# Nanobody variants against a fibronectin type-III domain of receptor-type tyrosine-protein phosphatase S

The site on this fibronectin type-III domain of human receptor-type tyrosine-protein phosphatase S posed a mixed chemical problem. Its strands and loops presented aromatic and aliphatic side chains among charged groups and exposed backbone, so a binder had to cover nonpolar surface without leaving polar atoms unpaired.

Target sequence: PPRKVEAEALNATAIRVLWRSPAPGRQHGQIRGYQVHYVRMEGAEARGPPRIKDVMLADAQWETDDTAEYEMVITNLQPETAYSITVAAYTMKGDGARSKPKVVVTKGA

Starting nanobody (VHH, 115 residues): QLQLVESGGGLVQAGGSMRLSCAASRNFPIGEWGWHRQAPGKQRELVAKIRDDLRTYADSVKGRFTISRDNTKNTVYLQMNSLKVEDTAVYYCAAMLEGVNTTYWGQGTQVTVSS

The predicted pose of the binder on its target:
Amino acid sequence: PPRKVEAEALNATAIRVLWRSPAPGRQHGQIRGYQVHYVRMEGAEARGPPRIKDVMLADAQWETDDTAEYEMVITNLQPETAYSITVAAYTMKGDGARSKPKVVVTKGA
Amino acid sequence: QLQLVESGGGLVQAGGSMRLSCAASRNFPIGEWGWHRQAPGKQRELVAKIRDDLRTYADSVKGRFTISRDNTKNTVYLQMNSLKVEDTAVYYCAAMLEGVNTTYWGQGTQVTVSS
């Protein structure tokens, strides 16, 4: 799974998500992209369908190493609402494990 | 032919901020923008890149630099905060067109951070 996953509320409607690539020995081929899954929470239970923001990486002409930090901002969220966030990498050989969930509460409007 | 023009470089004191801009000469379908830098005696290194909603940063600049873009202006930006002397380098804008494995480079802009 992606490492060092962090999430923080930027404002009432946006959450910044940061992560690093999976450990080098834990990759099953070249990583093609990442998916950020998020779902609204009420207490310990998810409410509503999980949503996904994803992107494929470009060809590796501009090489990064395993210390690079990735960032994605999730927008159009509800104020004062808890979201559970996970990140997974995917390759041609299969999807990687999802990260441990991070729960973040958006700010008030 | 695609041309990239950087602006915004110069001299700044350590701890200061600076914003670099890079505009593309034509409305080509750019799939990925990047900023690279080359310090004296070192190899050129990736600093940040942006593709769709994904931003990627070198560890040396995380938390201090922010890449962003404005597709309506065919422009990418690099906001550099909390600058350190080791950030001194020539900064190059780079772009890759969608579906083409060719990098287009700007001419570079000098950033000098004084102590």
């Amino acid at each position: 799974p992606p490492r060092k996953v962090e999430a923080e509320a930027l404002n009432a409607t946006a959450i910044r998500v940061l992560w690093r690539s999976p450990a080098p020995g834990r990759q099953h081929g070249q990583i093609r992209g990442y998916q950020v899954h998020y779902v609204r929470m009420e207490g310990a239970e998810a409410r509503g369908p999980p949503r996904i923001k994803d992107v494929m990486l470009a060809d590796a002409q501009w090489e990064t190493d395993d210390t690079a930090e990735y960032e994605m901002v999730i927008t159009n969220l509800q104020p004062e609402t808890a979201y559970s966030i996970t990140v997974a990498a995917y390759t041609m050989k299969g999807d990687g494990a999802r990260s441990k969930p991070k729960v973040v509460v958006t700010k008030g409007a | 032919q695609l041309q990239l023009v950087e602006s915004g470089g110069g001299l700044v004191q350590a701890g200061g901020s600076m914003r670099l801009s890079c505009a593309a000469s034509r409305n080509f379908p750019i799939g990925e923008w990047g900023w690279h830098r080359q310090a004296p005696g070192k190899q050129r290194e990736l600093v940040a890149k942006i593709r769709d909603d994904l931003r990627t940063y070198a560890d040396s600049v995380k938390g201090r630099f922010t890449i962003s873009r404005d597709n309506t202006k065919n422009t990418v930006y690099l906001q550099m905060n909390s600058l350190k002397v080791e950030d001194t380098a020539v900064y190059y804008c780079a772009a890759m067109l969608e579906g083409v494995n060719t990098t287009y480079w700007g001419q570079g802009t000098q950033v000098t951070v004084s102590s």

Residues were numbered sequentially along each chain, without an antibody numbering scheme. All structures and mutation effects were computed, and none was measured experimentally.

## 1. D52E

In the starting binder, D52 of CDR2 lay against target V55. Given D52E, the model predicted improved binding, and the mutation was carried forward. E52 still touched V55, while binder L54 gained a contact with target M72. The extra methylene may have let the loop settle more closely without changing its charge.

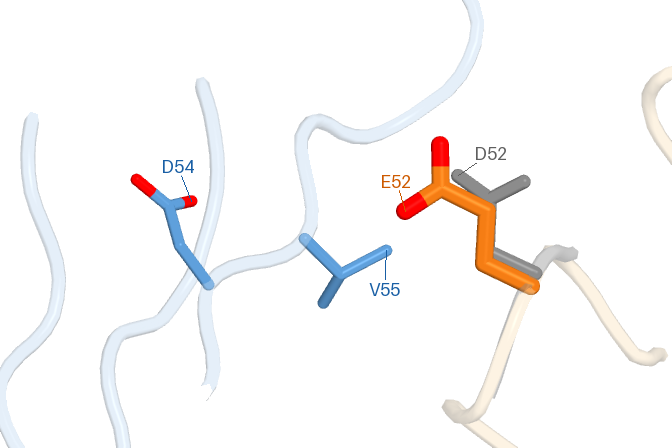
D52E near target D54 and V55, with the old side chain in gray, the new one in orange and target residues in blue. Throughout, dashed lines are the polar contacts of just the one model drawn; a bond that most other predictions lack is treated as absent in the text.

## 2. L54F

Binder L54 sat among target W19, V55, Y70 and M72. Our calculations indicated that L54F strongly disfavored complex formation, and it was dropped. No reliable binding arrangement emerged. Phenylalanine is also hydrophobic, so the likely problem was fitting a larger, flat ring into this cluster.

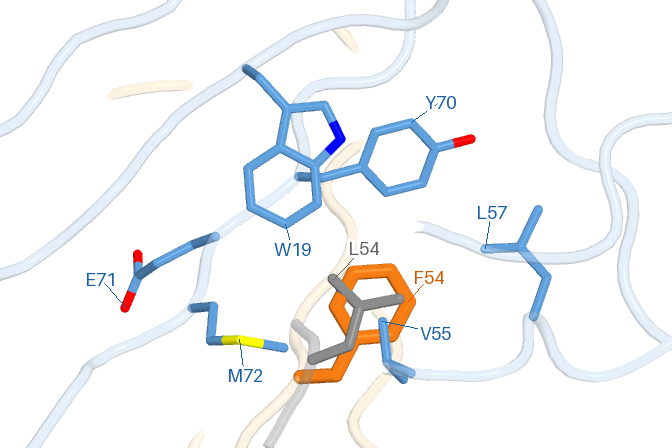
L54F among target W19, V55, Y70 and M72.

## 3. R51I+T102E

Binder R51 lay along target V55 to A58 and hydrogen-bonded to the M56 backbone, while T102 of CDR3 had no persistent contact. For the R51I+T102E variant, predicted binding was worse than for the best design so far. I51 kept target V55, L57 and A58 but lost M56, and E102 found no steady partner. Either mutation could have been responsible, and neither was kept.

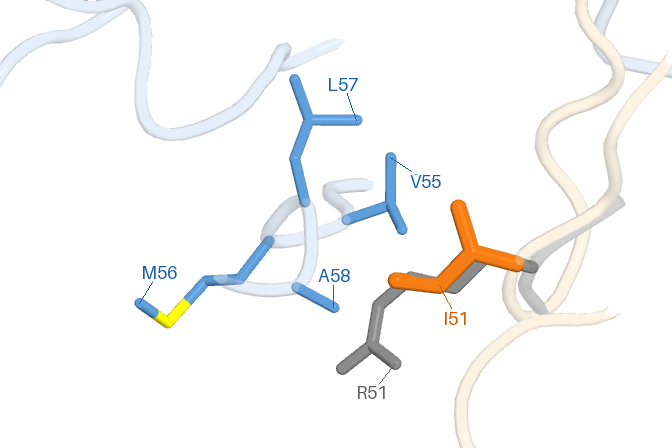
R51I beside target V55, M56, L57 and A58.

## 4. D53W

Binder D53 formed a salt bridge with target K53 and touched target M72. The D53W variant was predicted to associate far less readily and was set aside. W53 touched both residues and hydrogen-bonded to the backbone of target D54, but the salt bridge disappeared, as did the contact of binder L54 with M72. The new contacts apparently could not repay those losses.

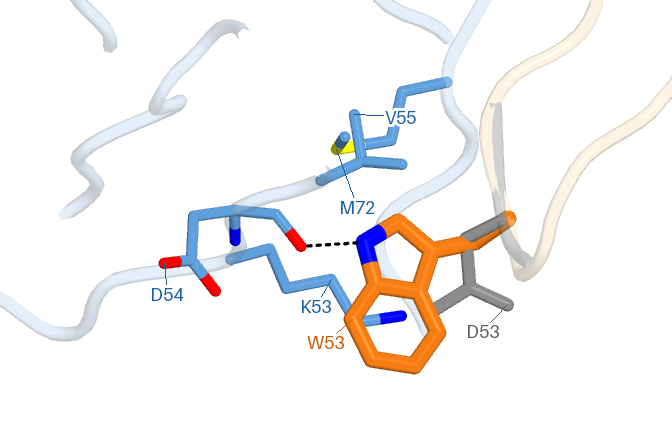
D53W beside target K53, D54, V55 and M72.

## 5. E32L

Binder E32 of CDR1 rested against target W62. Upon E32L, the modelled complex formed less readily, so glutamate stayed. L32 still touched W62, but binder E52 lost target V55 and binder L54 lost target M72. A polar side chain may have suited the edge of this target loop better, with its replacement shifting CDR2 indirectly.

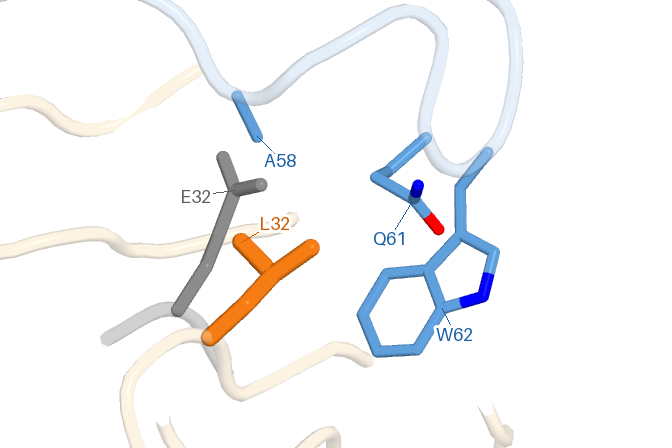
E32L near target A58, Q61 and W62.

## 6. D53T+L54T

Binder D53 paired with target K53, and L54 occupied the hydrophobic cluster around target W19. In this model, D53T+L54T appeared to leave the nanobody far worse at binding, and the pair was rejected. The complex could not be placed with confidence. The threonines removed both a charge and nonpolar bulk, and either loss may have mattered.

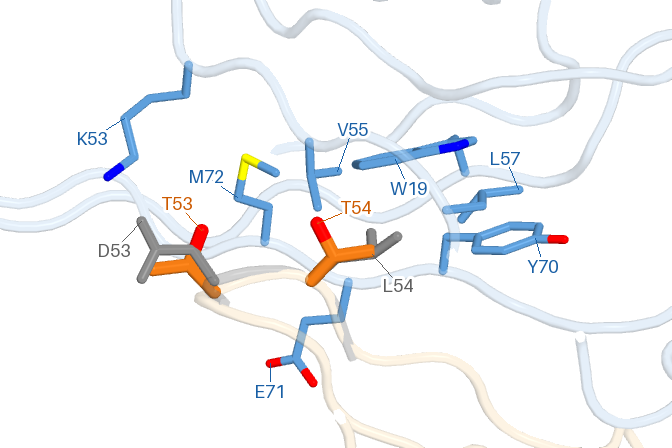
D53T+L54T laid onto the earlier design's pose, near target W19, K53, V55, Y70 and M72.

## 7. R51Y+T56S

Binder R51 ran along target V55 to A58, and binder T56 touched target Y70. Given R51Y+T56S, the model predicted greatly diminished binding, and neither mutation was retained. There was no dependable structure to explain why. Serine lacks a methyl group that may have packed against Y70, and the tyrosine hydroxyl may have been hard to accommodate.

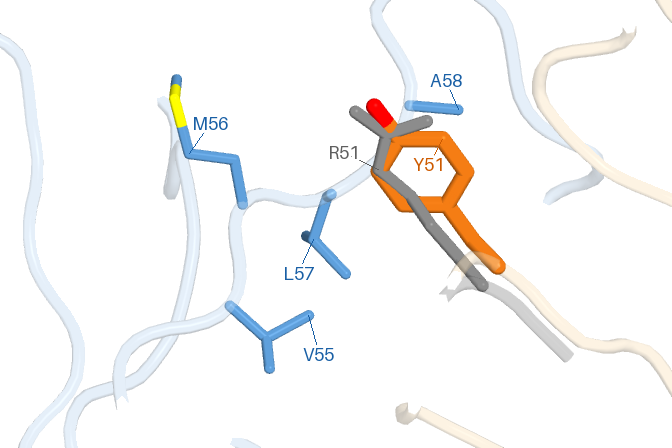
R51Y alongside target V55, M56, L57 and A58.

## 8. R51F+V100E

Binder R51 still lay on the same stretch, bonded to the target M56 backbone, while V100 of CDR3 made no lasting contact. Our calculations indicated that R51F+V100E favored complex formation, and both joined D52E in the best design so far.

F51 packed against target M56, L57 and A58, and E100 only grazed target A60. Binder E32 gained contact with target Q61 and a hydrogen bond to the W62 backbone, and binder K49 bonded to Q61. Binder E52 and L54 lost target V55 and M72, respectively. A phenyl ring plausibly suited this nonpolar stretch, although neither mutation was tested alone.

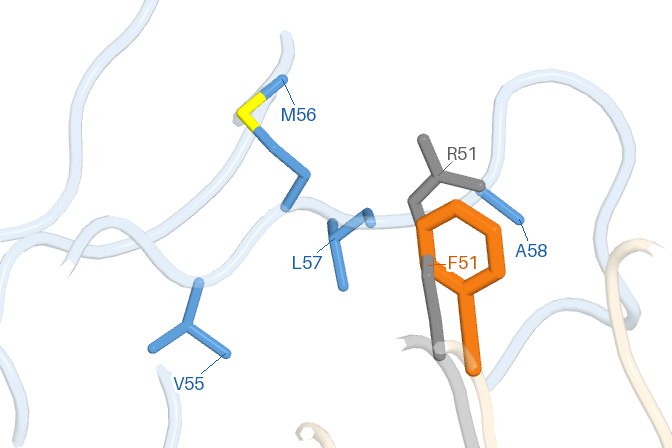
R51F beside target V55, M56, L57 and A58.

## 9. T103I

Binder T103 of CDR3 both touched and hydrogen-bonded to target W62. For the T103I variant, predicted binding was far worse, and threonine was kept. No trustworthy pose was obtained. Isoleucine retains the branching but replaces the hydroxyl with a larger nonpolar group, which probably cost the bond and crowded W62.

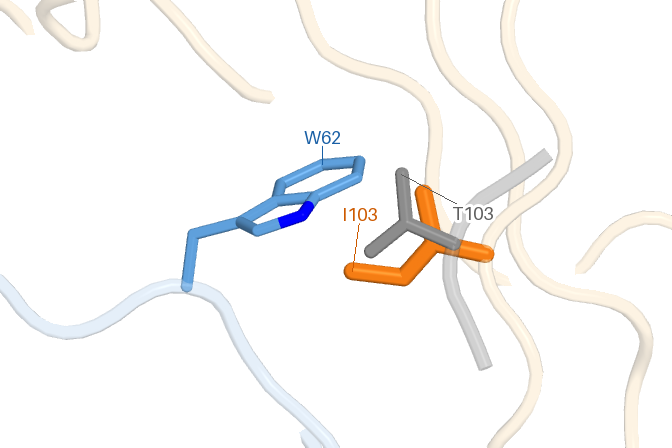
T103I laid onto the earlier design's pose, next to target W62.

## 10. D53Y+L54Y

Binder D53 held the salt bridge to target K53, and L54 contacted target W19, V55 and Y70. The D53Y+L54Y variant was expected to associate far less readily and was discarded. Its position on the target was uncertain. Lost charge pairing and crowding by adjacent rings were both plausible, in line with the single mutations at these positions.

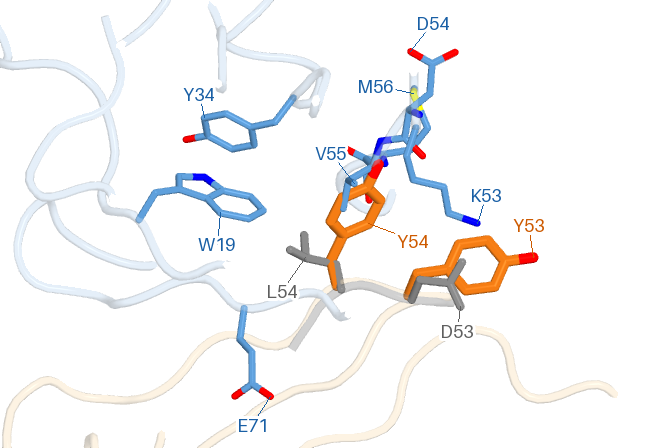
D53Y+L54Y superimposed on the earlier design's pose, near target W19, Y34, K53 and V55.

## 11. K49W+A94Y

Binder K49 hydrogen-bonded to target Q61 and the W62 backbone, and both it and binder A94 touched W62. Upon K49W+A94Y, the complex was predicted to form far less readily, so both were abandoned. The model found no convincing arrangement. The large rings may have filled the space that W62 needed, and the bonding amine of lysine was also gone.

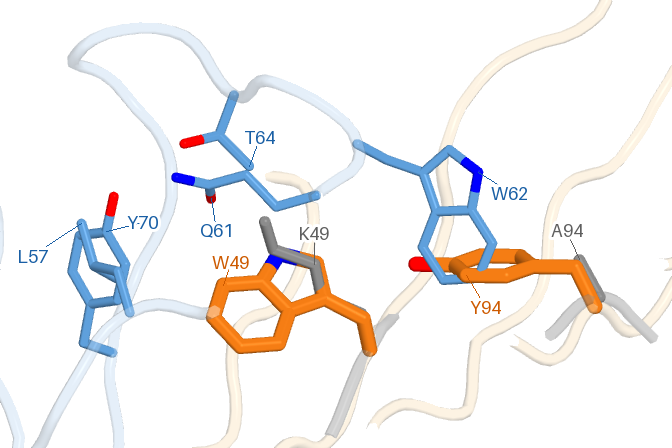
K49W+A94Y laid onto the earlier design's pose, near target Q61, W62 and T64.

## 12. R55K+M96D

Binder R55 lay against target E71, paired backbone to backbone, while binder M96 covered target A60, Q61 and W62. In this model, R55K+M96D appeared to make binding much weaker, and the pair was dropped. No reliable complex emerged. Lysine could in principle keep the backbone bond, making a carboxylate against W62 the likelier, though unproven, cause.

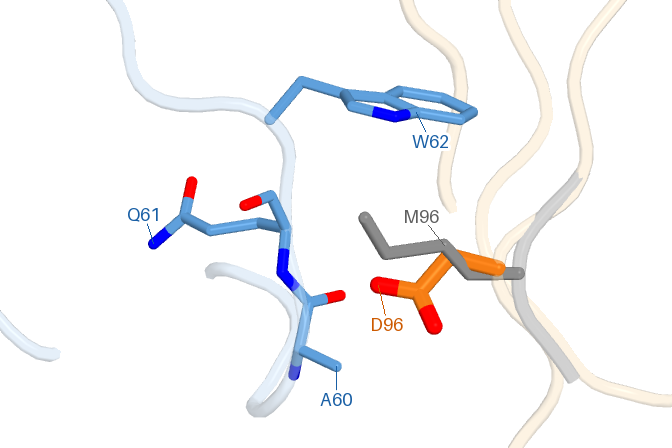
M96D placed on the earlier design's pose, beside target A60, Q61 and W62.

## 13. A94M

The methyl group of binder A94 touched target W62. Given A94M, the model predicted sharply diminished binding, and alanine remained. The variant had no well-defined pose. This single mutation suggested that there was little room for a longer side chain beside the tryptophan, even a flexible, hydrophobic one.

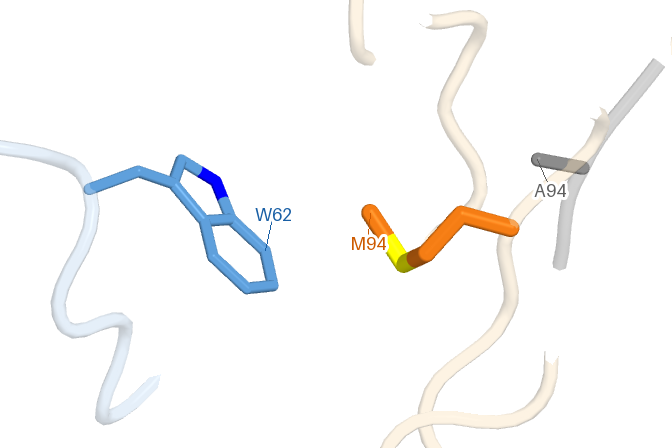
A94M next to target W62.

## 14. L54I+R55F

Binder L54 contacted target W19, V55 and Y70, and R55 lay along target E71. Our calculations indicated that L54I+R55F strongly disfavored complex formation, and neither was adopted. New contacts could not be assigned reliably. Branching nearer the backbone may have spoiled the fit at position 54, or phenylalanine may have been a poor neighbor for the acidic E71.

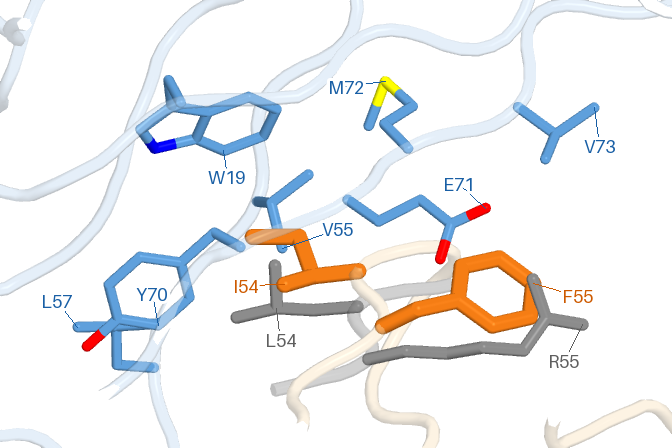
L54I+R55F near target W19, V55, Y70, E71 and M72.

## 15. F51R+M96R

Binder F51 covered target M56 to A58, and M96 covered target A60 to W62. For the F51R+M96R variant, computed binding was far worse, leaving the best design so far unchanged. The restored R51 reached only A58, and R96 only W62. Binder E32 and K49 lost their contacts with target Q61, and E32 its bond to the W62 backbone. Charged groups may have packed less well here, but their separate costs were unknown.

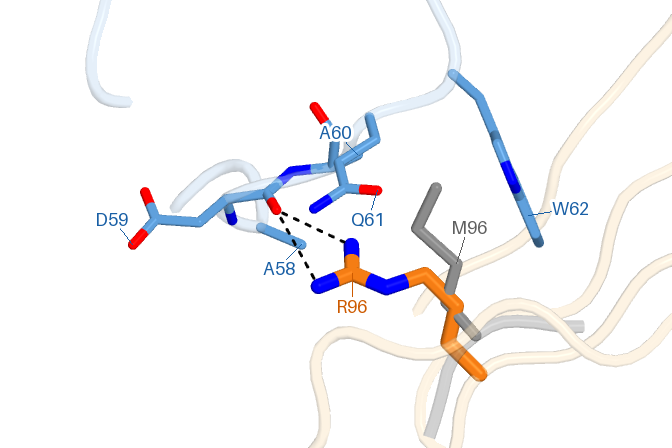
M96R beside the target loop from A58 to W62.

## 16. L54H+T103L

Binder L54 sat in the target's hydrophobic cluster, and T103 hydrogen-bonded to target W62. The L54H+T103L variant was predicted to associate far less readily and was not kept. Its binding geometry remained unresolved. A polar ring in the cluster and a missing hydroxyl beside W62 could each have contributed.

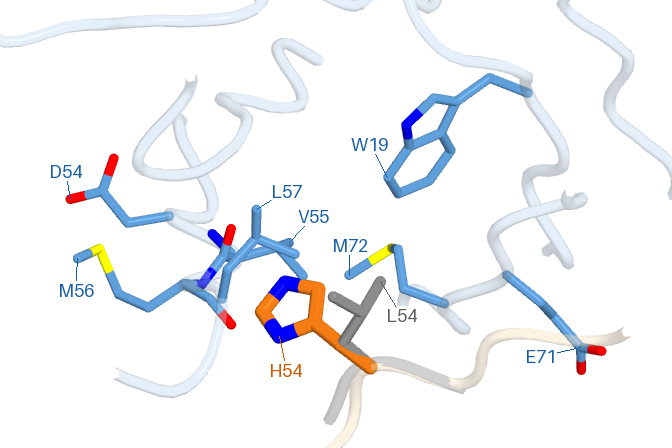
L54H laid onto the earlier design's pose, near target W19, V55, L57 and M72.

## 17. T56V

Binder T56 rested against target Y70. Upon T56V, the modelled complex formed more readily, and the mutation was kept. V56 still touched Y70, and binder F51 and E52 gained contact with target V55. F51 lost target M56, and binder K62 no longer packed against target R20. Exchanging a hydroxyl for a methyl preserved the shape and probably gave the aromatic ring a better nonpolar partner.

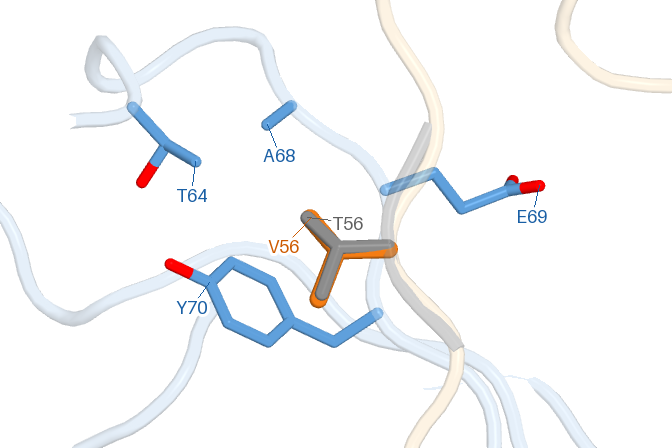
T56V near target T64, A68, E69 and Y70.

## The final design and what the target wanted

The best design overall carried R51F+D52E+T56V+V100E. It was predicted to bind far better than the start, and its interface was modelled with confidence.

Final sequence: QLQLVESGGGLVQAGGSMRLSCAASRNFPIGEWGWHRQAPGKQRELVAKIFEDLRVYADSVKGRFTISRDNTKNTVYLQMNSLKVEDTAVYYCAAMLEGENTTYWGQGTQVTVSS

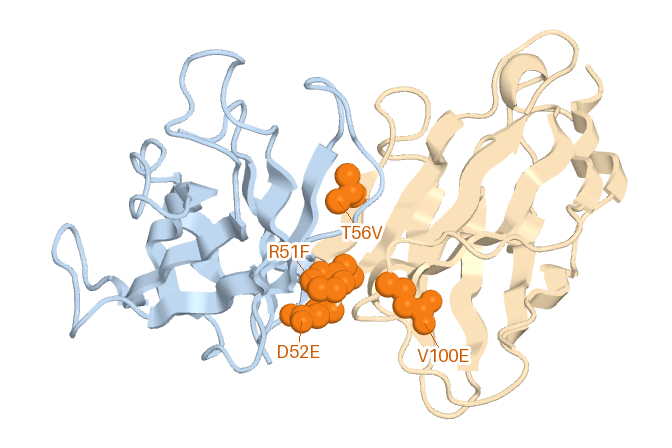
The whole final complex, with the target in pale blue, the binder in pale orange and the side chains that differ from the start as orange spheres.

The predictions favored a close-fitting pocket for target W62, lined by binder E32, H36, K49, A94, M96 and T103. Single mutations supported a small side chain at 94, a hydroxyl at 103 and glutamate over leucine at 32. Support for lysine at 49 and methionine at 96 came only from their contacts and from paired mutations.

Along the target's strands, the predictions favored a CDR2 with an acid at 53 facing target K53, leucine at 54 in the hydrophobic cluster, glutamate at 52 and valine at 56 against target Y70. Phenylalanine at 51 was favored in combination with V100E. The backbones of binder R55 and Y57 paired with target E71 and E69, and binder framework D59 formed a salt bridge with target R20.

The predictions argued against adding bulk around target W62, replacing binder L54, or giving up the charge at binder 53. The single mutations they favored each changed the side chain only modestly and left these anchors in place.